Mutating an antibody Fv against a DUF4440 domain-containing protein

The binder covered a patch of the DUF4440 domain-containing protein where a helix runs beside a strand, with a loop at one edge. This surface mixes aliphatic and aromatic side chains with polar and charged ones.

Target sequence: MRRYARQAIFAILLPLSTVAAQQPLSPQLPSQSSHSSALDPLAVPSAVSPLAQPSASPGVLFLYDLEHRFAASVAAGGGKAFATWFADDAVALNNGRPAVLGRGNIAASATWDPHTYQLTWTPQGAQMLPSNDSGFTWGHYEGHSVDQHGQPVVTAGRYITLWKKTADGSWKVVLDASANEPPAAGDCCTLPKP

Starting Fv: VH: EVQLVQSGAEVKKPGSSVKVSCKASGGSFKKSDMSWVRQAPGQGLEWMGVIYLIVGATNYAQKFQGRVTITADESTSTAYMELSSLRSEDTAVYYCARKHMYKLSSFSWGQGTLVTVSS VL: NFMLTQPHSVSESPGKTVTISCTRSSGKIKTNPVQWYQQRPGSAPTTVIYESDKRPSGVPDRFSGSIDSSSNSASLTISGLKTEDEADYYCQSKDSDKMTDVFGGGTKLTVL

The two are predicted to dock like this:
Amino acid sequence: MRRYARQAIFAILLPLSTVAAQQPLSPQLPSQSSHSSALDPLAVPSAVSPLAQPSASPGVLFLYDLEHRFAASVAAGGGKAFATWFADDAVALNNGRPAVLGRGNIAASATWDPHTYQLTWTPQGAQMLPSNDSGFTWGHYEGHSVDQHGQPVVTAGRYITLWKKTADGSWKVVLDASANEPPAAGDCCTLPKP
Amino acid sequence: EVQLVQSGAEVKKPGSSVKVSCKASGGSFKKSDMSWVRQAPGQGLEWMGVIYLIVGATNYAQKFQGRVTITADESTSTAYMELSSLRSEDTAVYYCARKHMYKLSSFSWGQGTLVTVSS
Amino acid sequence: NFMLTQPHSVSESPGKTVTISCTRSSGKIKTNPVQWYQQRPGSAPTTVIYESDKRPSGVPDRFSGSIDSSSNSASLTISGLKTEDEADYYCQSKDSDKMTDVFGGGTKLTVL
């Protein structure tokens, strides 16, 4: 007896994002880092660390480019394109849903039409592991569509993508996971007071 | 469709600097990578560097490391390339090129900026 | 750290087919997508192939791109050659180790 996932795995479902209550905890992070020039008075180091950081390493730039190509492929080809980026034994994890094991099951679940649903994401961080054959990216995703009445529907959250280099030199997703974002707090290092 | 309009031709003396601008219109500026490529007279295309606008990171060709700085101003949708310590062999047409983050077919070139370095 | 080698020039008659090669000196050509740019005299380059074998909107389907892993090369093929195809053609790929772009030396296509 076959069980089919009838809905998109990731950004198509309503997340728990209706929990909005709190104001931004605050400190702004500039949306763009820069080289500390006179043209950008809000210059910030390339990382969100309070300490100055060097320029992004080639490994980090590679993961950003890889994530960019993945996102572009999905923007053009939707769920069908999404599944082609996964390793045979990849795992997809969505908050509050069963794990989806293997590219075949991921493909069966990733069925959205990019003309009616647009899944996009923006990286906020990456790390290449010391072996240079695996690394991860994380950031913000958004799913955009319209309902039956033409009203915009937006789902959003954070994602983690774990990449691994295969024997033929190509890179595949081995883990894709989503999580809720804090409604107003932003990422990391801004804890509410007890 | 994105259009890229670059600043006008410049004549510079050896040892000086030049800053070429590249203004984008007709699309999301931040969701793109902006590259700089030059072409000396009668020569091929030579990559100089890139800025990844969404994360603000840059990367440069080793040949230009230390002499080139690529920046951007999101409020004016303009990228800049500054090349210092100019030499006569830096005489070239300088192009900007934009690749959209989500639409890889959206790859545009600016019209080019001639920089002539002569004494 | 690799090079992309193109023939310096090719020529062919209108209506015929021409193929311009782009050979990678080290590492595998298929590791990174190959772009092809057309540059007419006095003009900026324009993209004719992206992602190794795709055409931007407005590029005629007589332009095609391909990869040959056995010769470690990419190819641009122009069929039904027209006089307006006379231009310089550049291939380009990425060096993933340094995250830099590498251009081929360029090929002058003459249509006789």
């Amino acid at each position: 007896m076959r069980r089919y996932a009838r809905q998109a795995i990731f950004a198509i479902l309503l997340p728990l994002s209706t929990v909005a209550a709190q104001q931004p905890l605050s400190p702004q992070l500039p949306s763009q880092s820069s080289h500390s020039s006179a043209l950008d008075p809000l210059a910030v180091p390339s990382a969100v660390s309070p300490l100055a950081q060097p320029s992004a390493s080639p490994g980090v730039l590679f993961l950003y480019d890889l994530e960019h190509r993945f996102a572009a492929s999905v923007a053009a080809g939707g769920g069908k394109a999404f599944a082609t980026w996964f390793a045979d034994d990849a795992v997809a994890l969505n908050n509050g849903r069963p794990a989806v094991l293997g590219r075949g099951n991921i493909a069966a679940s990733a069925t959205w039409d990019p003309h009616t649903y647009q899944l996009t994401w923006t990286p906020q961080g990456a790390q290449m592991l010391p072996s240079n054959d695996s690394g991860f990216t994380w950031g913000h995703y958004e799913g955009h569509s319209v309902d039956q009445h033409g009203q915009p529907v937006v789902t959003a959250g954070r994602y983690i993508t774990l990449w691994k280099k295969t024997a033929d030199g190509s890179w595949k997703v081995v883990l894709d996971a989503s999580a809720n974002e804090p409604p107003a707090a932003g990422d990391c290092c801004t804890l509410p007071k007890p | 469709e994105v259009q890229l309009v670059q600043s006008g031709a410049e004549v510079k003396k050896p040892g000086s600097s030049v800053k070429v601008s590249c203004k984008a219109s007709g699309g999301s500026f931040k969701k793109s990578d902006m590259s700089w490529v030059r072409q000396a007279p009668g020569q091929g295309l030579e990559w100089m560097g890139v800025i990844y606008l969404i994360v603000g990171a840059t990367n440069y060709a080793q040949k230009f490391q230390g002499r080139v700085t690529i920046t951007a101003d999101e409020s004016t949708s303009t990228a800049y390339m500054e090349l210092s310590s100019l030499r006569s062999e830096d005489t070239a047409v300088y192009y900007c090129a934009r690749k959209h983050m989500y639409k890889l077919s959206s790859f545009s070139w600016g019209q080019g900026t001639l920089v002539t370095v002569s004494s | 750290n690799f090079m992309l080698t193109q023939p310096h020039s090719v020529s062919e008659s209108p209506g015929k087919t021409v193929t311009i090669s782009c050979t990678r000196s080290s590492g595998k050509i298929k590791t990174n997508p190959v772009q092809w740019y057309q540059q007419r005299p006095g003009s900026a380059p324009t993209t004719v192939i992206y992602e190794s074998d795709k055409r931007p909107s407005g590029v005629p389907d007589r332009f095609s791109g391909s990869i040959d892993s056995s010769s470690n090369s990419a190819s641009l093929t122009i069929s039904g050659l027209k006089t307006e195809d006379e231009a310089d053609y550049y291939c380009q790929s990425k060096d993933s180790d340094k995250m830099t772009d590498v251009f081929g030396g360029g090929t002058k296509l003459t249509v006789l």

Binder residues are marked HC (heavy chain) or LC (light chain), and unmarked residues belong to the target. Numbering is sequential along each chain and follows no antibody scheme. All structures and effects came from computational prediction of the interface, not from measurement.

At the start, HC Asp33 hydrogen bonded to His68 on the helix. In CDR-H3, HC Met101 lay against His68 and Pro123, HC Tyr102 against Ala71 and Thr120, and HC Leu104 against Ala72. CDR-H2 met Leu61, Tyr64 and Thr122, while LC Met99 in CDR-L3 covered Pro58, Leu61, Phe62 and Asp65. Each design was built on the best so far, the incumbent, and compared with it.

The HC D33V+L53Q+I54S+M101Y mutations enhanced predicted affinity. HC Val33 gave up the hydrogen bond to His68, and HC position 53 had no steady contact before or after. HC Ser54 traded packing on Thr122 for a hydrogen bond to the Pro123 backbone. HC Tyr101 spread between helix and strand, adding Glu67, Ala71, Thr122 and a hydrogen bond to the Tyr64 backbone. The pose shifted, and no single mutation could be credited. All four were carried forward.

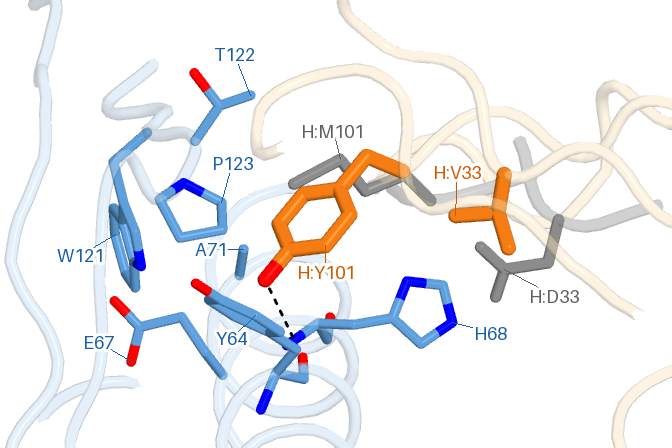
HC M101Y and HC D33V near Tyr64, His68 and Pro123, with old side chains in gray, new ones in orange and target residues in blue. The close-ups each come from a single predicted structure, whose polar contacts are dashed; the text goes by what most predictions agree on, which may be fewer bonds.

The HC Y101R design fell far short of the incumbent in modelled binding. Arginine still touched His68 and bonded to the Trp121 backbone, but lost the packing against Thr122, Pro123 and the other helix residues. This largely nonpolar site probably accommodated a charge poorly.

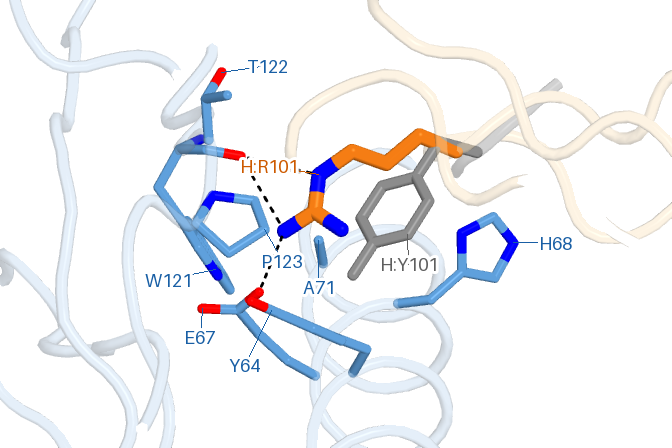
HC Y101R with target His68, Trp121, Thr122 and Pro123.

Binding was computed for HC Y52F+K99R+Y101M+L104S, and the combination hurt it. HC Phe52 added Asp65 and His68 to its neighbours, and HC Arg99 formed a salt bridge with Asp65. HC Met101 retained His68, Thr122 and Pro123, while HC Ser104 only grazed Ala72. Losing the leucine's nonpolar cover may have mattered, but the cause was not isolated. The incumbent stayed.

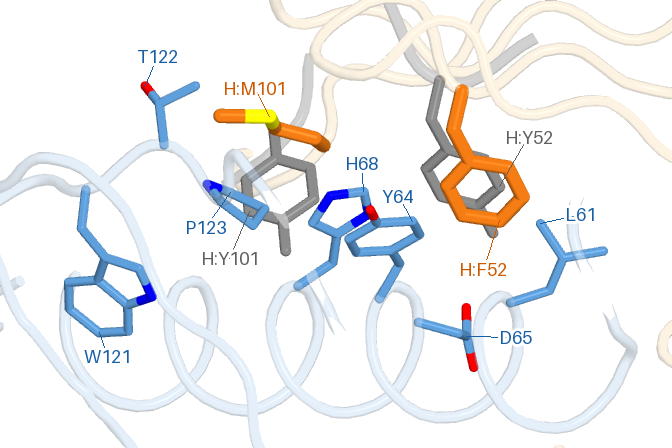
HC Y101M and HC Y52F with target Leu61, Tyr64, His68 and Pro123.

With HC K99T, predicted affinity roughly matched the incumbent's. The shorter threonine no longer reached His68. HC Tyr102 picked up hydrogen bonds to the strand at Trp121 and Thr122, while HC Tyr52 and HC Tyr101 lost contacts with Tyr64. Either the lysine contributed little or these changes balanced. The mutation was not kept.

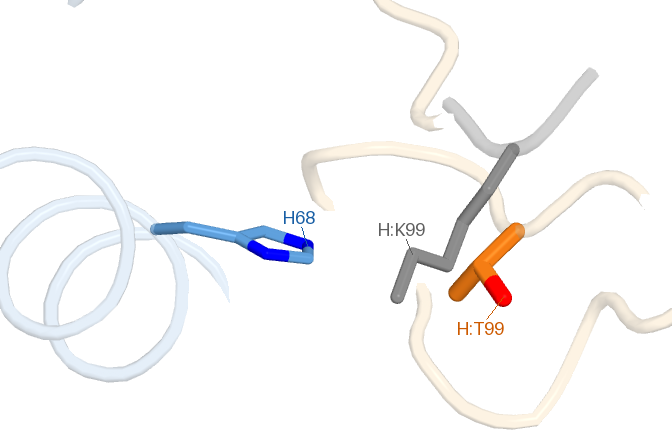
HC K99T beside target His68.

Modelled binding with LC M99N worsened. Asparagine stayed against Leu61 and Phe62 but lost Asp65, and the pose shifted. A short polar amide was probably a poorer partner for those hydrophobic side chains than a flexible methionine, which was retained.

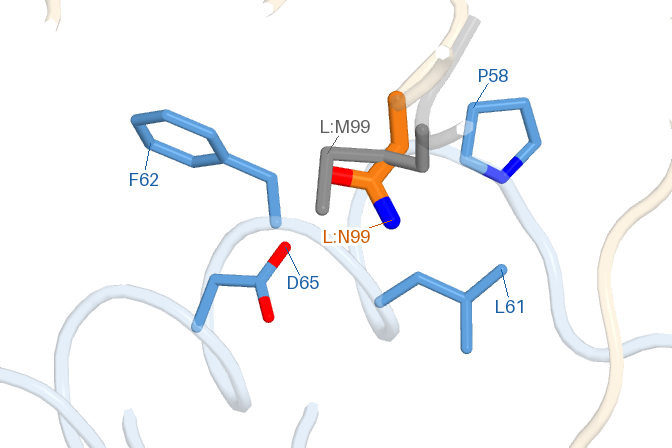
LC M99N with target Pro58, Leu61, Phe62 and Asp65.

For HC Y102R, the prediction was weaker binding than the incumbent's. The tyrosine had rested on Ala71, Ala72 and Thr120, whereas arginine left them and hydrogen bonded to Gln118. These small residues seemed to offer a shelf for a flat ring, and the new polar contact apparently did not repay its loss.

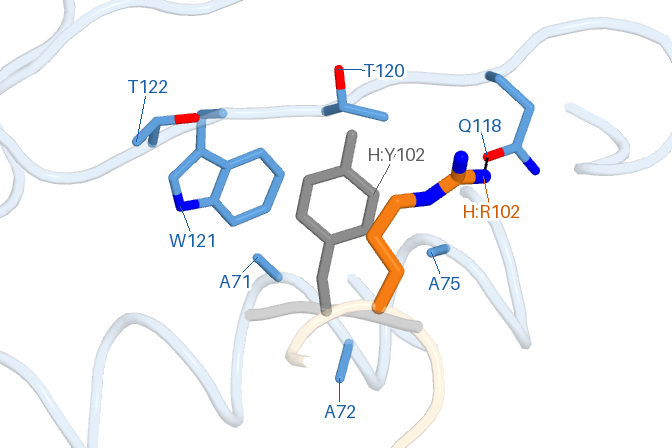
HC Y102R with target Ala71, Ala72, Gln118 and Thr120.

The HC A57V+K99R+Y102K + LC D97F mutations greatly reduced predicted affinity. HC Lys102 only skimmed the surface around Thr120, HC Val57 loosened its contact with Tyr64, and LC Phe97 scarcely reached Pro58. HC Arg99 now sat near the like charge of Arg69. Repulsion and loss of the ring were both plausible causes. New salt bridges in the shifted pose, LC Lys30 to Asp168 and LC Glu51 to Arg69, did not rescue the design.

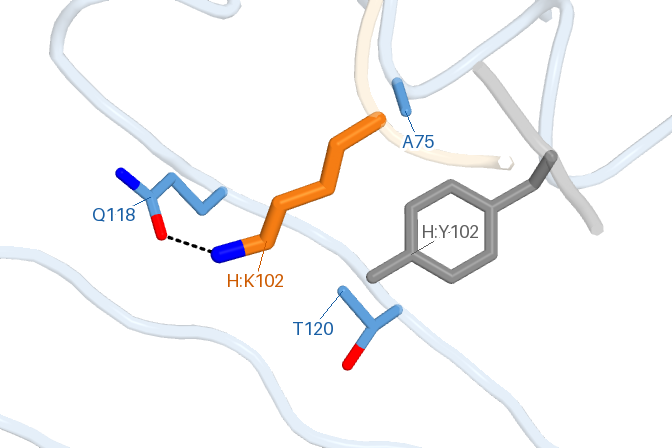
HC Y102K near target Ala75, Gln118 and Thr120, with the old binder laid onto the new pose.

The HC Y52K+Y102F+L104W + LC K94L design underperformed the incumbent by a wide margin in computed binding. In the incumbent, HC Tyr52 met Leu61 and Tyr64, HC Tyr102 and HC Leu104 covered the Ala72 region, and LC Lys94 touched Asp65. The mutant could not be placed reliably on the target, so its contacts could not explain the drop.

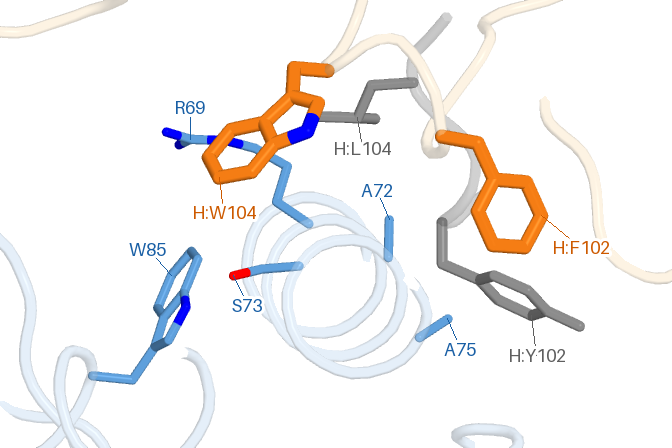
HC Y102F and HC L104W near target Arg69, Ala72 and Trp85, with the old binder laid onto the new pose.

Binding was modelled for HC V55I+Y101W+Y102F+L104T, which weakened it. HC Ile55 kept Tyr64 but lost Pro123 and Gln124, and HC Trp101 kept His68 and Pro123 but lost Glu67, Ala71 and Thr122. HC Phe102 exchanged Ala72 for Trp121, while HC Thr104 still met Ala72. HC Tyr52 and HC Ala57 also came off Tyr64. The bulkier residues may have nudged the loops out of place, though none was tested alone.

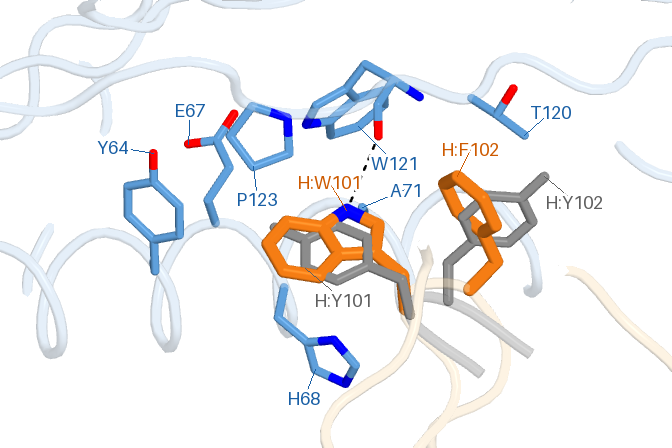
HC Y101W and HC Y102F with target Tyr64, His68, Ala71 and Thr120.

With HC T58S+N59I + LC S96R+D97S, expected affinity dropped far below the incumbent's. HC Ile59 preserved the contact with Leu61, and HC Ser58 and LC Ser97 made little or none. LC Arg96 reached Phe62 but brought its positive charge close to Arg69. That repulsion may have contributed, along with a shift that took HC Tyr52 off Tyr64 and HC Val55 off Pro123.

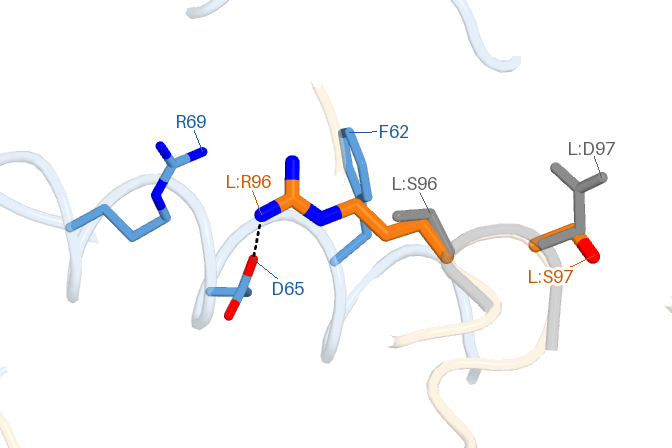
LC S96R and LC D97S near target Phe62, Asp65 and Arg69, with the old binder laid onto the new pose.

Predicted binding with HC Y101M improved. Methionine gave up the tyrosine's hydrogen bonds and its reach to Glu67 and Ala71, but remained against His68, Thr122 and Pro123. HC Tyr52 gained His68, and LC Met99 regained Pro58. A slimmer, flexible side chain may have let the surrounding interface settle, even though it touched less of the target itself. This design became the incumbent. Because it restored the starting residue, it implied that the first gain had come from the mutations accompanying HC M101Y, and that the loss with HC Y52F+K99R+Y101M+L104S depended on that design's other mutations.

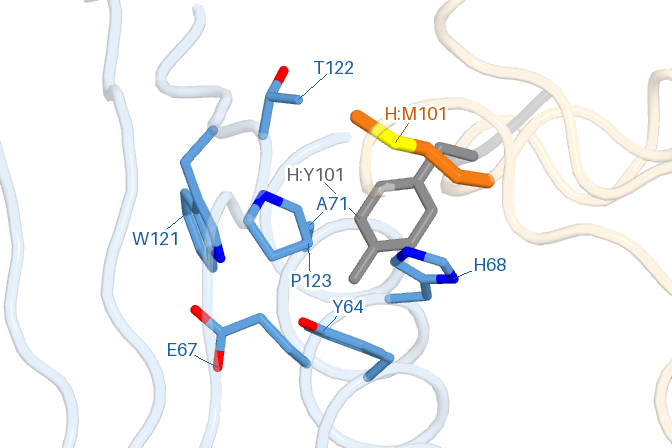
HC Y101M with target Tyr64, His68, Thr122 and Pro123.

For HC K31N+S105D+F107W + LC K28S, the prediction was much weaker binding than the new incumbent's. HC Asn31 turned a glancing contact with Thr122 into a hydrogen bond, and the other mutated positions had no steady contact in either design. HC Thr58 lost its bond to the Gln53 backbone, and HC Tyr102 left Ala72. These modest changes did not explain so large a drop.

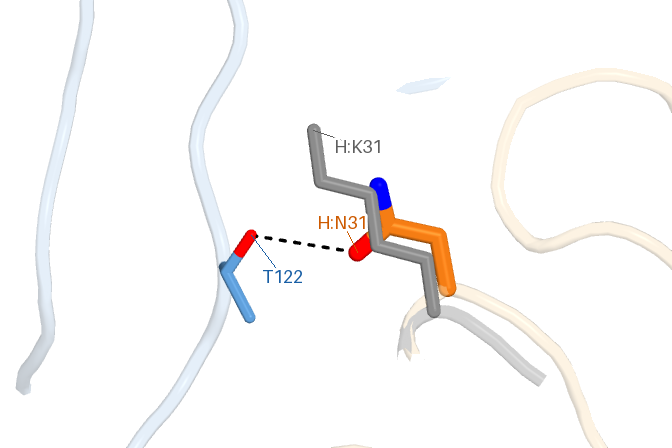
HC K31N beside target Thr122.

The HC V55W+G56S + LC K98Y+M99V mutations reduced computed affinity. The Fv adopted a different pose, with HC Trp55 on Leu61 and Tyr64 and HC Ser56 away from the target. LC Tyr98 gained Pro58, Phe62, Met128 and Asn132, but LC Val99 held only Pro58. The new contacts apparently failed to make up for the old arrangement, including the methionine's cover of Leu61, Phe62 and Asp65. The incumbent was kept.

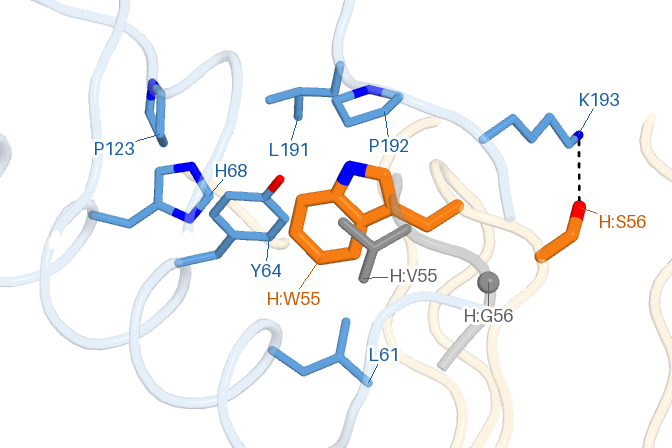
HC V55W and HC G56S with target Leu61, Tyr64, His68 and Pro123.

The HC Y52H+V55W+T58R+M101E design trailed the incumbent by far in predicted binding. HC His52 lost Tyr64 and His68 and merely brushed Leu61, while HC Trp55 lost Gln124. HC Glu101 hydrogen bonded to His68 but left Thr122 and Pro123, and HC Tyr102 came off Ala71 and Thr120. HC Arg58 bonded to the target loop at Leu51, Gln53 and Ser55. The result fitted the idea that HC position 101 tolerates charge poorly, although the other mutations may have shared the blame.

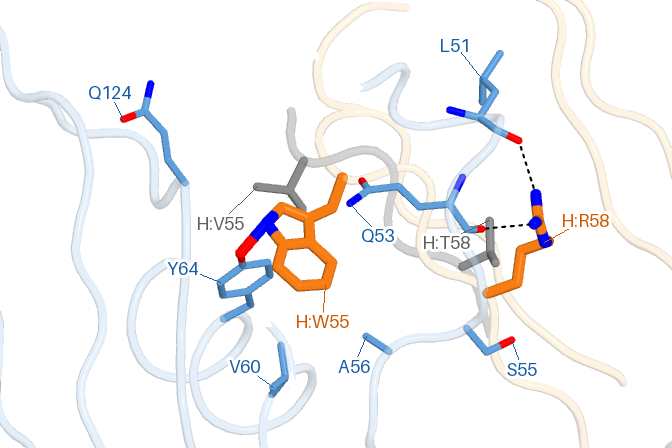
HC V55W and HC T58R with target Leu51, Gln53, Ser55 and Tyr64.

The best design overall was the one produced by HC Y101M alone. It differed from the start by HC D33V+L53Q+I54S, had a confidently modelled interface, and was predicted to bind far better than the starting Fv.

Final Fv: VH: EVQLVQSGAEVKKPGSSVKVSCKASGGSFKKSVMSWVRQAPGQGLEWMGVIYQSVGATNYAQKFQGRVTITADESTSTAYMELSSLRSEDTAVYYCARKHMYKLSSFSWGQGTLVTVSS VL: NFMLTQPHSVSESPGKTVTISCTRSSGKIKTNPVQWYQQRPGSAPTTVIYESDKRPSGVPDRFSGSIDSSSNSASLTISGLKTEDEADYYCQSKDSDKMTDVFGGGTKLTVL

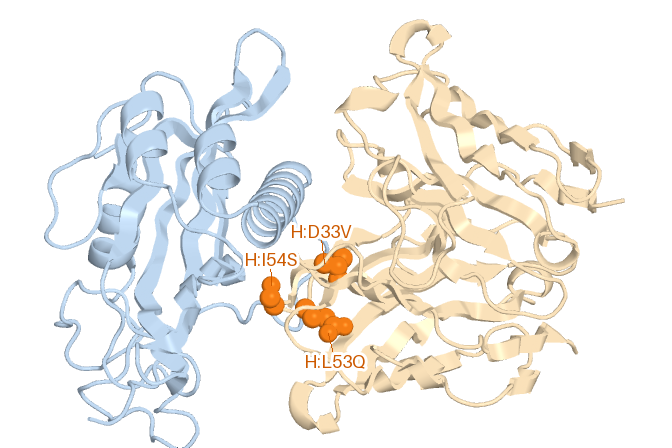
The final complex, with the target in pale blue, the binder in pale orange and side chains that differ from the start as orange spheres.

The predictions favored valine, glutamine and serine at HC positions 33, 53 and 54 as a set. These were never separated, and none was among the main final contacts, so the reason for their benefit remained open.

At the interface itself, the predictions favored mostly uncharged, hydrophobic cover of the helix and neighbouring strand. At HC position 101, against His68, Thr122 and Pro123, flexible methionine did better than tyrosine. HC Tyr102 supplied a ring over Ala71, Ala72 and Thr120, and LC Met99 a long nonpolar chain across Pro58, Leu61, Phe62 and Asp65. Single mutations supported these three choices. The other contact positions changed only in combinations: aromatic HC Tyr52 on Leu61, Tyr64 and His68, compact HC Val55 on Tyr64 and Gln124, HC Asn59 on Leu61, aliphatic HC Leu104 on Ala72, and HC Thr58 bonded to the loop backbone at Gln53 and Ala56.

The predictions disfavored charge at HC position 101, a basic residue in place of HC Tyr102, shorter side chains at LC position 99 and, less certainly, positive charge near Arg69. Extra hydrogen bonds or salt bridges were no assurance of better predicted binding, especially where nonpolar packing was lost.